Biochemist: The target is a CBM-cenC domain-containing protein from Eubacteriales, possibly just one domain of it, and the binder is a nanobody.

The target sequence is: MPQLLVNPGFETGLLAPWTSTGIVNVLTAPPDAAHTGTKSVELDSDTTGASISQIVFFPILPGSSLRLSFFLRRDAGFSTDITATVTNFGIPVLTISIPAASNPEEEENEWAYYEGYSSPLPFGAPFGVTVTVSIAGVPKGDAQVVFDDIFLFPFF

The starting nanobody is: EVQLQASGGGLVQPGGSLRLSCAASGIIDGINYISWYRQAPGKQREVVATITSQGYTKYQDSVEGRFTISRDMAKNTVYLQMNSLKPEDTAVYFCNAKYSMLIKVEYWGQGTQVTVSS

Structure prediction before any mutation:
Amino acid sequence: MPQLLVNPGFETGLLAPWTSTGIVNVLTAPPDAAHTGTKSVELDSDTTGASISQIVFFPILPGSSLRLSFFLRRDAGFSTDITATVTNFGIPVLTISIPAASNPEEEENEWAYYEGYSSPLPFGAPFGVTVTVSIAGVPKGDAQVVFDDIFLFPFF
Amino acid sequence: EVQLQASGGGLVQPGGSLRLSCAASGIIDGINYISWYRQAPGKQREVVATITSQGYTKYQDSVEGRFTISRDMAKNTVYLQMNSLKPEDTAVYFCNAKYSMLIKVEYWGQGTQVTVSS
């Protein structure tokens, strides 16, 4: 089964069909700002946070599980939490939590891989799911994270 | 390969106004942040105001309510309107362009002097 997200590597140079809240930049230069290809997306927390979301209208069969994965870059001083979710009718079926304290100083600004899995969905998701990737706001200053290659795979 | 040309500085009395301009040329696609910085003699360069490609603005506390950053997309120019100027606003002002706050590729314009004195 191929991955289900549209524009998962941002190679169109546009955010669509992802929607956003907060400060979100598609990075179109330099080419090495990307994990694969030449483009990626940056979320800037500011004080209120930032997110991107996509509704996946592809039906998920009963008994299927989901895998969400992505690459990210952040500085060693990254000071806020990263959350990725897959929701079905607004109910989380998959959550990846990456706390600020998990950012190793010696690996600053290097691509890191994350993935998460759902349990089998006993009723599936016949109207699809929503994928959201977000960072929380910070009280003073800001924090930035760059994502690339956000993939959603259904599997048995 | 972005060139930035800052202009509009000058001598003004306290309480006066100036408008700085930062004109961008070259390969400007993908610039997501344009900022004004200032540097007073013997002090570190500090960010004053930032505007994003989406139109969000941020200001240093000391200038908020007095300075306004804005953008003319047709002219590829960013402005800093400085009102209610104080002697402590005296500095060389520089414009800066970034693709990303995290991915450190940035460009600087040459400075323009702002002097606030009676």
């Amino acid at each position: 089964m191929p991955q289900l997200l549209v524009n998962p590597g941002f190679e169109t140079g546009l955010l669509a069909p992802w929607t956003s809240t907060g400060i979100v930049n598609v990075l179109t230069a330099p080419p090495d700002a990307a994990h694969t290809g030449t483009k990626s997306v940056e979320l800037d927390s500011d004080t209120t946070g930032a997110s991107i979301s996509q509704i996946v209208f592809f039906p998920i069969l009963p008994g299927s599980s989901l895998r969400l994965s992505f690459f990210l870059r952040r500085d060693a001083g990254f000071s806020t939490d990263i959350t990725a979710t897959v929701t079905n009718f607004g109910i989380p079926v998959l959550t990846i939590s990456i706390p600020a304290a998990s950012n190793p100083e010696e690996e600053e600004n290097e691509w890191a891989y994350y993935e998460g899995y759902s349990s089998p969905l006993p009723f599936g998701a016949p109207f699809g799911v929503t994928v959201t990737v977000s960072i929380a706001g910070v009280p003073k200053g800001d924090a930035q994270v760059v994502f690339d290659d956000i993939f959603l795979f259904p599997f048995f | 390969e972005v060139q930035l040309q800052a202009s509009g500085g000058g001598l003004v009395q306290p309480g006066g106004s100036l408008r700085l301009s930062c004109a961008a040329s070259g390969i400007i696609d993908g610039i997501n942040y344009i900022s004004w910085y200032r540097q007073a003699p013997g002090k570190q360069r500090e960010v004053v105001a930032t505007i994003t490609s989406q139109g969000y603005t941020k200001y240093q506390d000391s200038v908020e309510g007095r300075f306004t950053i804005s953008r003319d997309m047709a002219k590829n120019t960013v402005y800093l309107q400085m009102n209610s100027l104080k002697p402590e606003d005296t500095a060389v002002y520089f414009c800066n362009a970034k693709y990303s706050m995290l991915i450190k590729v940035e460009y600087w314009g040459q400075g323009t002097q702002v002097t606030v004195s009676s």

Where do they meet?

Structural biologist: The site spans several target strands and loops, including a stretch from Gly22 to Ala33, an acidic patch of Glu42, Asp44, Asp46 and Asp142, and a surface around Arg73 and Val146. Numbering runs sequentially along each chain, with no antibody scheme. All structures and binding changes here come from computation, not measurement.

Biochemist: In the first round, does changing the binder's tyrosine 33 to glutamate strengthen predicted binding?

Structural biologist: No, it is predicted to be far weaker. Tyr33, in CDR1, hydrogen bonds to target Asn25 and Asp44. The variant cannot be placed reliably, so repulsion from Asp44 is only a plausible explanation. The starting design remains the current lead.

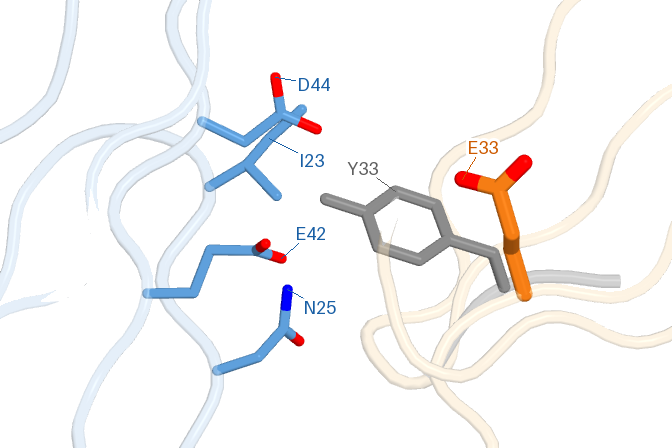
Tyrosine 33 to glutamate, with the old side chain gray, the new one orange, and target residues including Asn25 and Asp44 blue. In every panel, a dashed line is a polar contact in that particular model; the text counts only contacts that most of the models share.

Biochemist: Would I regret ordering lysine 58 to arginine?

Structural biologist: No, predicted binding improves. In CDR2, Lys58 forms salt bridges with target Asp46 and Asp142. Arginine keeps both, adds one to Asp44 and rests against Asp142. Its broad guanidinium group probably spans the clustered carboxylates better. This becomes the current lead.

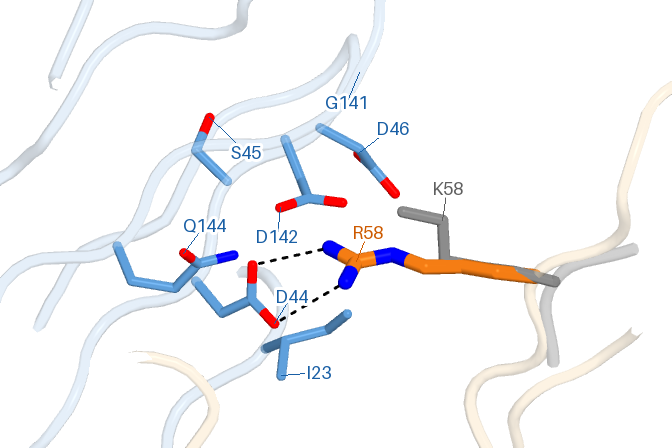
Lysine 58 to arginine, with target Asp44, Asp46 and Asp142.

Biochemist: What happens with leucine 102 to phenylalanine?

Structural biologist: Binding is expected to deteriorate. Either side chain at this CDR3 position touches target Arg73, Arg74, Asp75, Asn109 and Val146. With phenylalanine, however, binder residues 101 and 102 lose their backbone hydrogen bonds to target Glu42, suggesting that the ring displaces the loop.

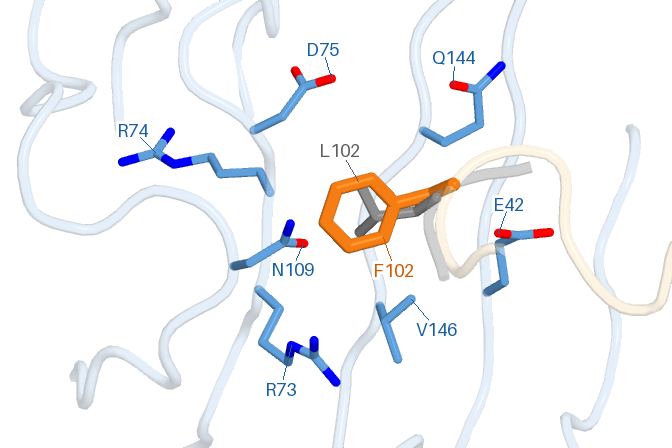
Leucine 102 to phenylalanine, with target Glu42, Arg73 and Val146.

Biochemist: Does leucine 102 to aspartate, with valine 105 to isoleucine, beat the current lead?

Structural biologist: No, modelled binding is much weaker. Asp102 gains a salt bridge to target Arg73, but sits near the like-charged Asp75 and gives up much of leucine's packing. Ile105, also in CDR3, touches target Pro30 as valine does. I suspect the aspartate, though the substitutions aren't separated.

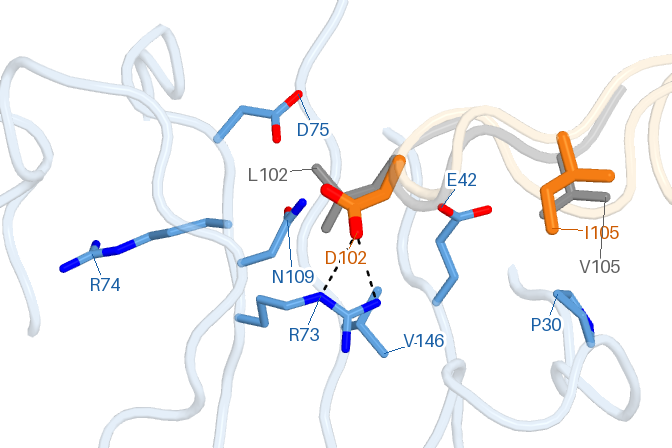
Leucine 102 to aspartate and valine 105 to isoleucine, with target Pro30, Arg73 and Asp75.

Biochemist: Would I regret arginine 58 to asparagine plus tyrosine 99 to leucine?

Structural biologist: Probably; computed binding gets far worse. Short, neutral Asn58 makes no lasting contact, so the salt bridges disappear, and binder Tyr33 loses a hydrogen bond to target Glu42. In CDR3, Leu99 retains tyrosine's contact with target Ala29. Lost charge pairing is a likely cause, but either substitution could contribute.

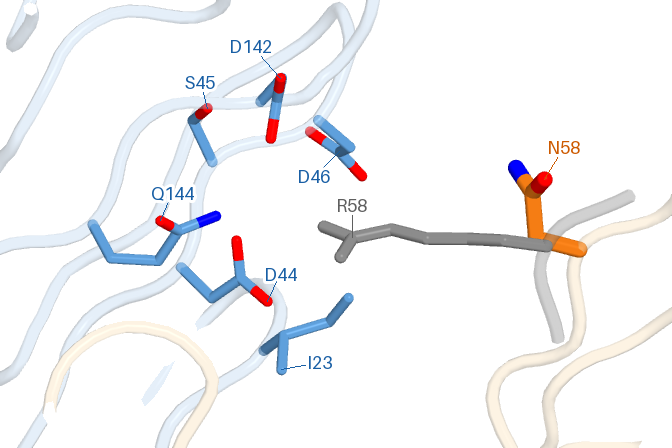
Arginine 58 to asparagine, with target Asp44, Asp46 and Asp142.

Biochemist: How does binding respond to tyrosine 33 to tryptophan?

Structural biologist: It is predicted to decline. In the current lead, Tyr33 hydrogen bonds to target Asn25, Glu42 and Asp44. Tryptophan keeps only the Glu42 bond and lies against Ile23 and Asp44, while binder Arg58 loses its bridge to target Asp46. Tyrosine's hydroxyl seems better suited to this polar spot.

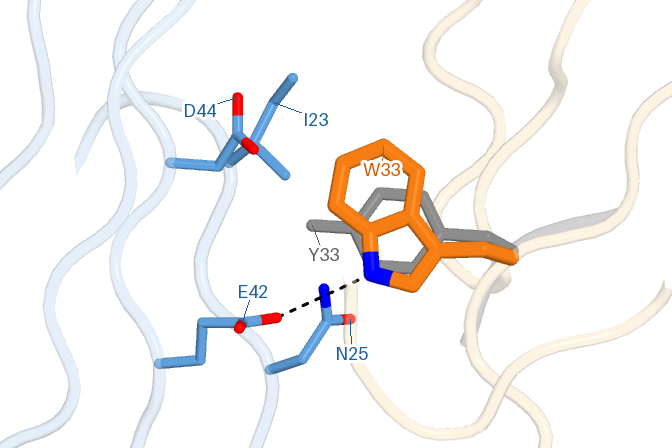
Tyrosine 33 to tryptophan, with target Ile23, Asn25, Glu42 and Asp44.

Biochemist: Is the binder stronger with threonine 52 to glutamine and valine 105 to phenylalanine?

Structural biologist: Yes, stronger in the prediction. Gln52, in CDR2, keeps threonine's contact with target Ile23 and adds a hydrogen bond to Asn25. Phe105 covers target Ala29 as well as Pro30. The extra reach apparently outweighs hydrogen bonds lost by binder Tyr33, Gln54 and Tyr56. Both substitutions enter the current lead and share the credit.

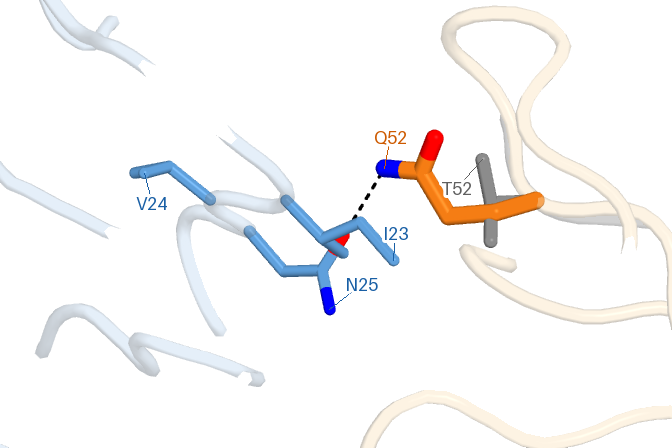
Threonine 52 to glutamine, with target Ile23, Val24 and Asn25.

Biochemist: Is asparagine 32 to leucine an order I'd regret?

Structural biologist: Probably; predicted binding falls sharply. Asn32, in CDR1, touches target Asn25 and hydrogen bonds to the Val26 backbone. Leucine contacts target Asn25 and Leu27 but cannot make that bond, and neighbouring binder Tyr33 loses its hold on Asn25. New hydrogen bonds elsewhere apparently don't compensate.

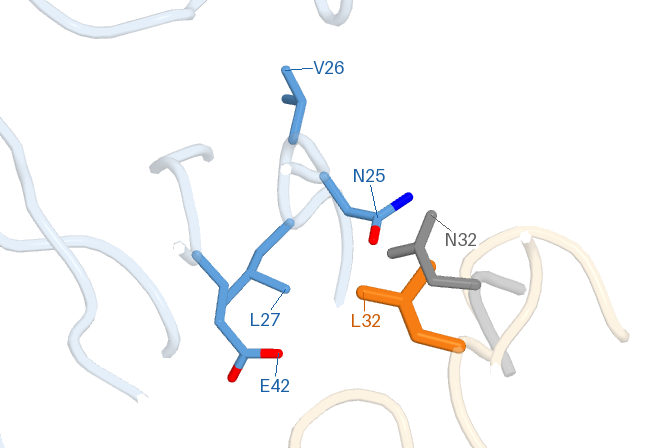
Asparagine 32 to leucine, with target Asn25, Val26 and Leu27.

Biochemist: What happens when the binder carries glutamine 52 to threonine and isoleucine 103 to serine?

Structural biologist: Binding is expected to stay about level. Thr52 gives up the bond to target Asn25. In CDR3, Ser103 still touches target Pro30 but trades packing against Ala33 and Arg73 for a hydrogen bond to Asp32. Gains and losses, here and elsewhere, may cancel. The current lead stays.

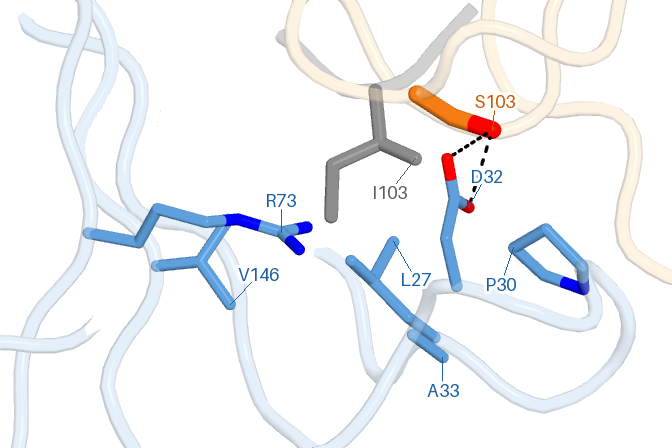
Isoleucine 103 to serine, with target Pro30, Asp32, Ala33 and Arg73.

Biochemist: Do leucine 102 to serine and phenylalanine 105 to leucine make a stronger binder?

Structural biologist: No, a far weaker one by prediction. Ser102 adds a hydrogen bond to target Glu42 but abandons the packing against Arg73, Arg74, Asp75 and Val146. Leu105 reaches target Pro30 but not Ala29. Both side chains shrink, and the lost surface probably matters.

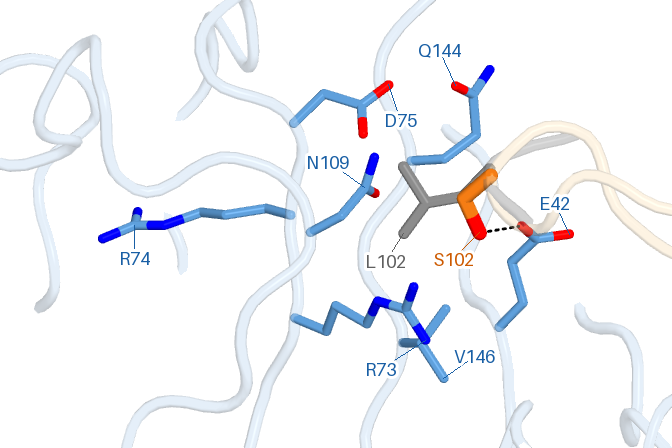
Leucine 102 to serine, with target Glu42, Arg73 and Val146.

Biochemist: Would I be sorry to order glycine 30 to isoleucine with tyrosine 56 to glycine?

Structural biologist: Probably; modelled binding is much worse. In CDR1, Gly30 only grazes target Thr28, whereas isoleucine meets Ala29. In CDR2, removing the Tyr56 ring ends its packing against target Gly22 and Ile23. Binder Asn32 also loses its bond to target Val26, and CDR3 contacts shift, so the blame is hard to assign.

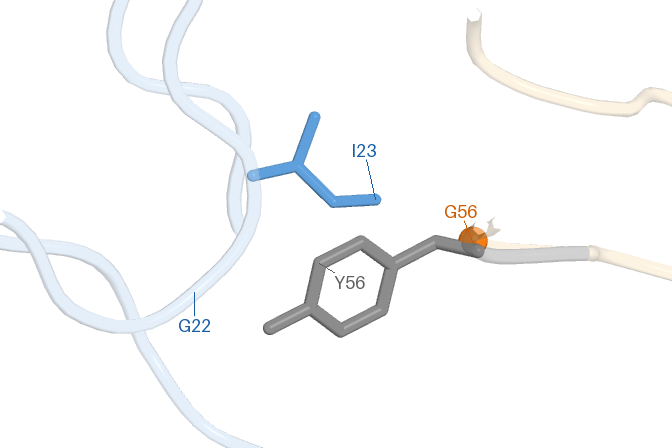
Tyrosine 56 to glycine, with target Gly22 and Ile23.

Biochemist: What comes of arginine 58 to asparagine together with phenylalanine 105 to glycine?

Structural biologist: Predicted binding deteriorates greatly. No dependable arrangement of the complex emerges, so I can't describe new contacts. Removing both the salt bridges to the target's aspartates and the ring over its Ala29 and Pro30 plausibly loosens two separate footholds.

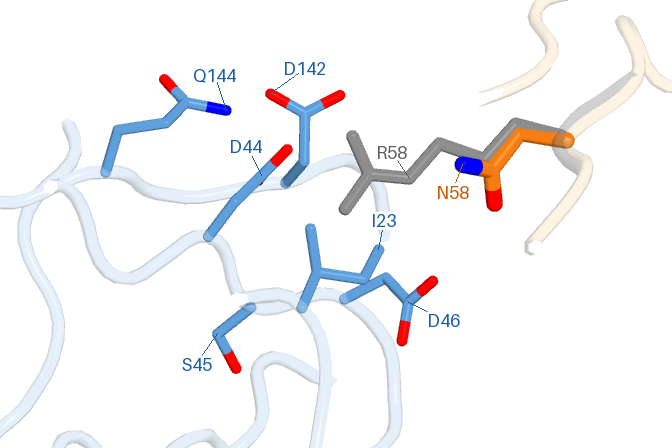
Arginine 58 to asparagine, laid onto the earlier design's pose, with target Asp44, Asp46 and Asp142.

Biochemist: Is the methionine 101 to glutamate variant stronger than the current lead?

Structural biologist: No, it is computed to be weaker. This CDR3 residue keeps its backbone bond to target Glu42 and its contact with Gln144, but now brings a negative charge close to target Asp44. Repulsion is the likely cost.

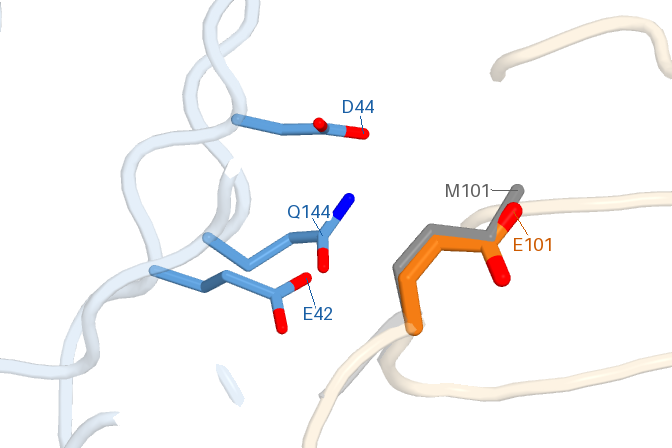
Methionine 101 to glutamate, with target Glu42, Asp44 and Gln144.

Biochemist: Would I regret leucine 102 to methionine plus isoleucine 103 to tyrosine?

Structural biologist: Probably; binding is predicted to worsen. Tyr103 adds contacts with target Leu27, Asp32 and Val146 and a hydrogen bond to Arg73, while Met102 loses leucine's contacts with target Asp75 and Val146. The ring may crowd its neighbour, though the contacts don't settle the cause.

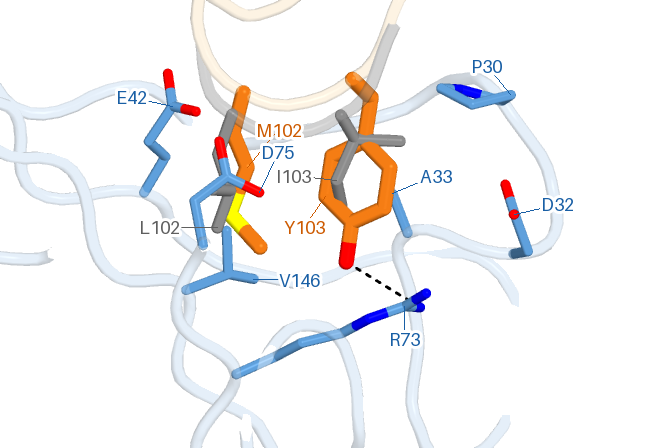
Leucine 102 to methionine and isoleucine 103 to tyrosine, with target Asp32, Arg73 and Val146.

Biochemist: What does tyrosine 56 to histidine do?

Structural biologist: Modelled binding stays about the same. Histidine holds the contact with target Ile23 and drops the one with Gly22, suggesting that a smaller ring suffices. The current lead keeps tyrosine.

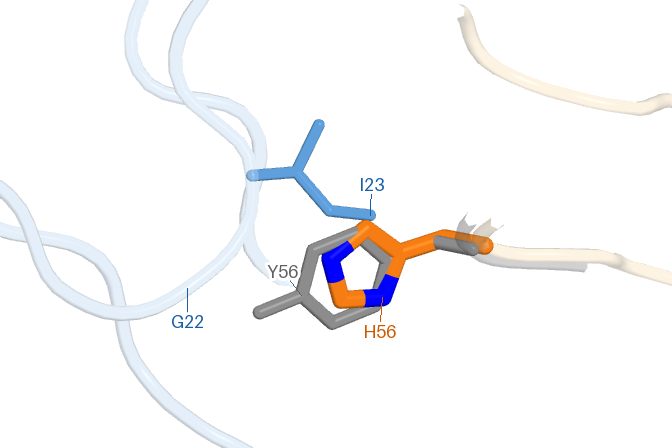
Tyrosine 56 to histidine, with target Gly22 and Ile23.

Biochemist: Is binding stronger with tyrosine 99 to isoleucine and phenylalanine 105 to isoleucine?

Structural biologist: No, it is expected to be far weaker. Ile99 still touches target Ala29, but Ile105 retains only Pro30. Binder Ile103 also leaves target Pro30, and binder Asn32 loses its bond to target Val26. The rings may help brace the loops, though their roles aren't separated.

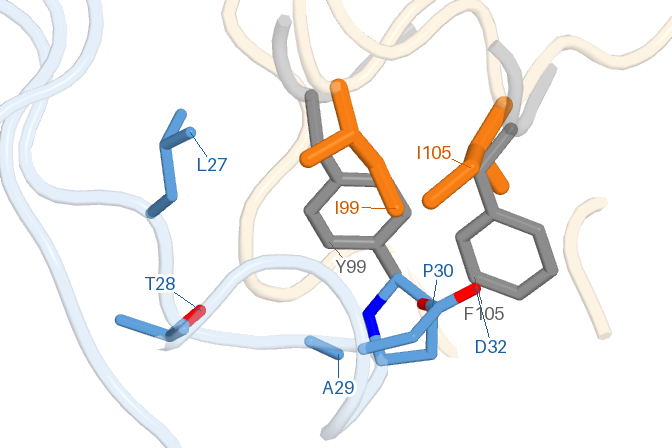
Tyrosine 99 to isoleucine and phenylalanine 105 to isoleucine, with target Ala29 and Pro30.

Biochemist: Is tyrosine 56 to tryptophan something I'd regret?

Structural biologist: Probably; computed binding gets worse. Tryptophan keeps target Ile23 and loses Gly22, but so does histidine, so that alone is no explanation. Binder Arg58 also stops resting against target Asp142, hinting that the larger ring disturbs it.

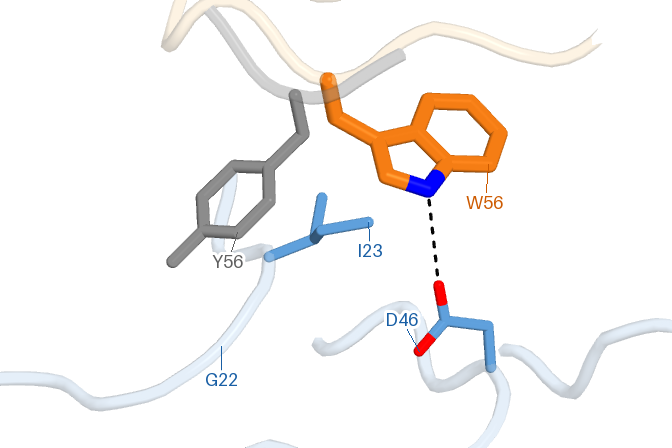
Tyrosine 56 to tryptophan, with target Gly22, Ile23 and Asp46.

Biochemist: What happens with glutamine 54 to asparagine and methionine 101 to phenylalanine?

Structural biologist: Predicted binding drops steeply. In the current lead, Gln54 of CDR2 hydrogen bonds to the target's Val24 backbone, and Met101 meets target Glu42 and Gln144. The variant's placement is too uncertain to interpret. A shorter amide might fall short, or a rigid ring might fit poorly.

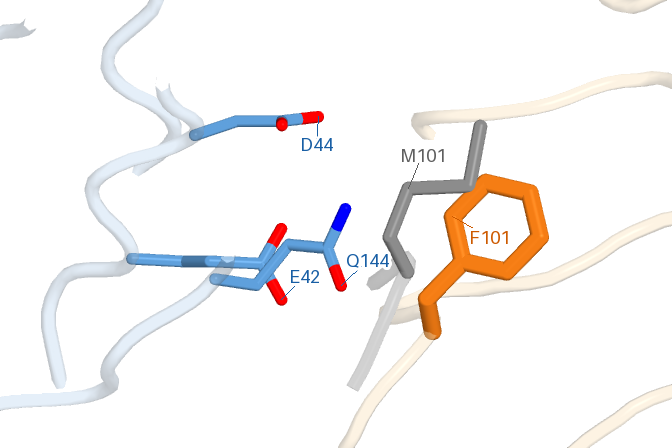
Methionine 101 to phenylalanine, with target Glu42, Asp44 and Gln144.

Biochemist: Which design comes out best overall?

Structural biologist: The one carrying lysine 58 to arginine, threonine 52 to glutamine and valine 105 to phenylalanine. It is predicted to bind far better than the start, with a confidently modelled interface.

Its sequence is: EVQLQASGGGLVQPGGSLRLSCAASGIIDGINYISWYRQAPGKQREVVATIQSQGYTRYQDSVEGRFTISRDMAKNTVYLQMNSLKPEDTAVYFCNAKYSMLIKFEYWGQGTQVTVSS

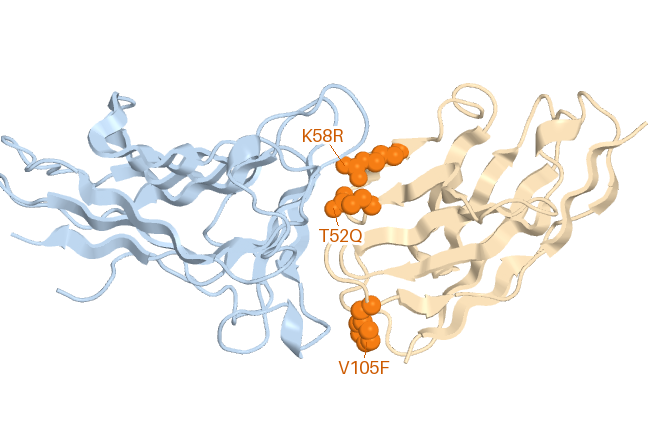
The whole final complex, with the target pale blue, the binder pale orange and side chains that differ from the start as orange spheres.

Biochemist: So what does this target want from a binder?

Structural biologist: The predictions favor arginine at binder position 58, facing the target's aspartates, and hydrogen bonding from Asn32 and Tyr33 around target Asn25 and Val26. They favor Gln52 and Phe105 as a pair, and a modest ring, tyrosine or histidine, at 56. In CDR3, they prefer leucine at 102 against target Arg73 and Val146, with the loop's backbone bonded to target Glu42. Keeping Gln54 and Tyr99 looks prudent, and 103 may tolerate serine, though that evidence comes only from paired substitutions.

They disfavor negative charge at binder positions 33 and 101, and probably 102, as well as tryptophan at 33 or 56, phenylalanine at 102 and leucine at 32. Every pair that trims Phe105 is also predicted to bind far worse, so the safer choice is to keep that ring over target Ala29 and Pro30.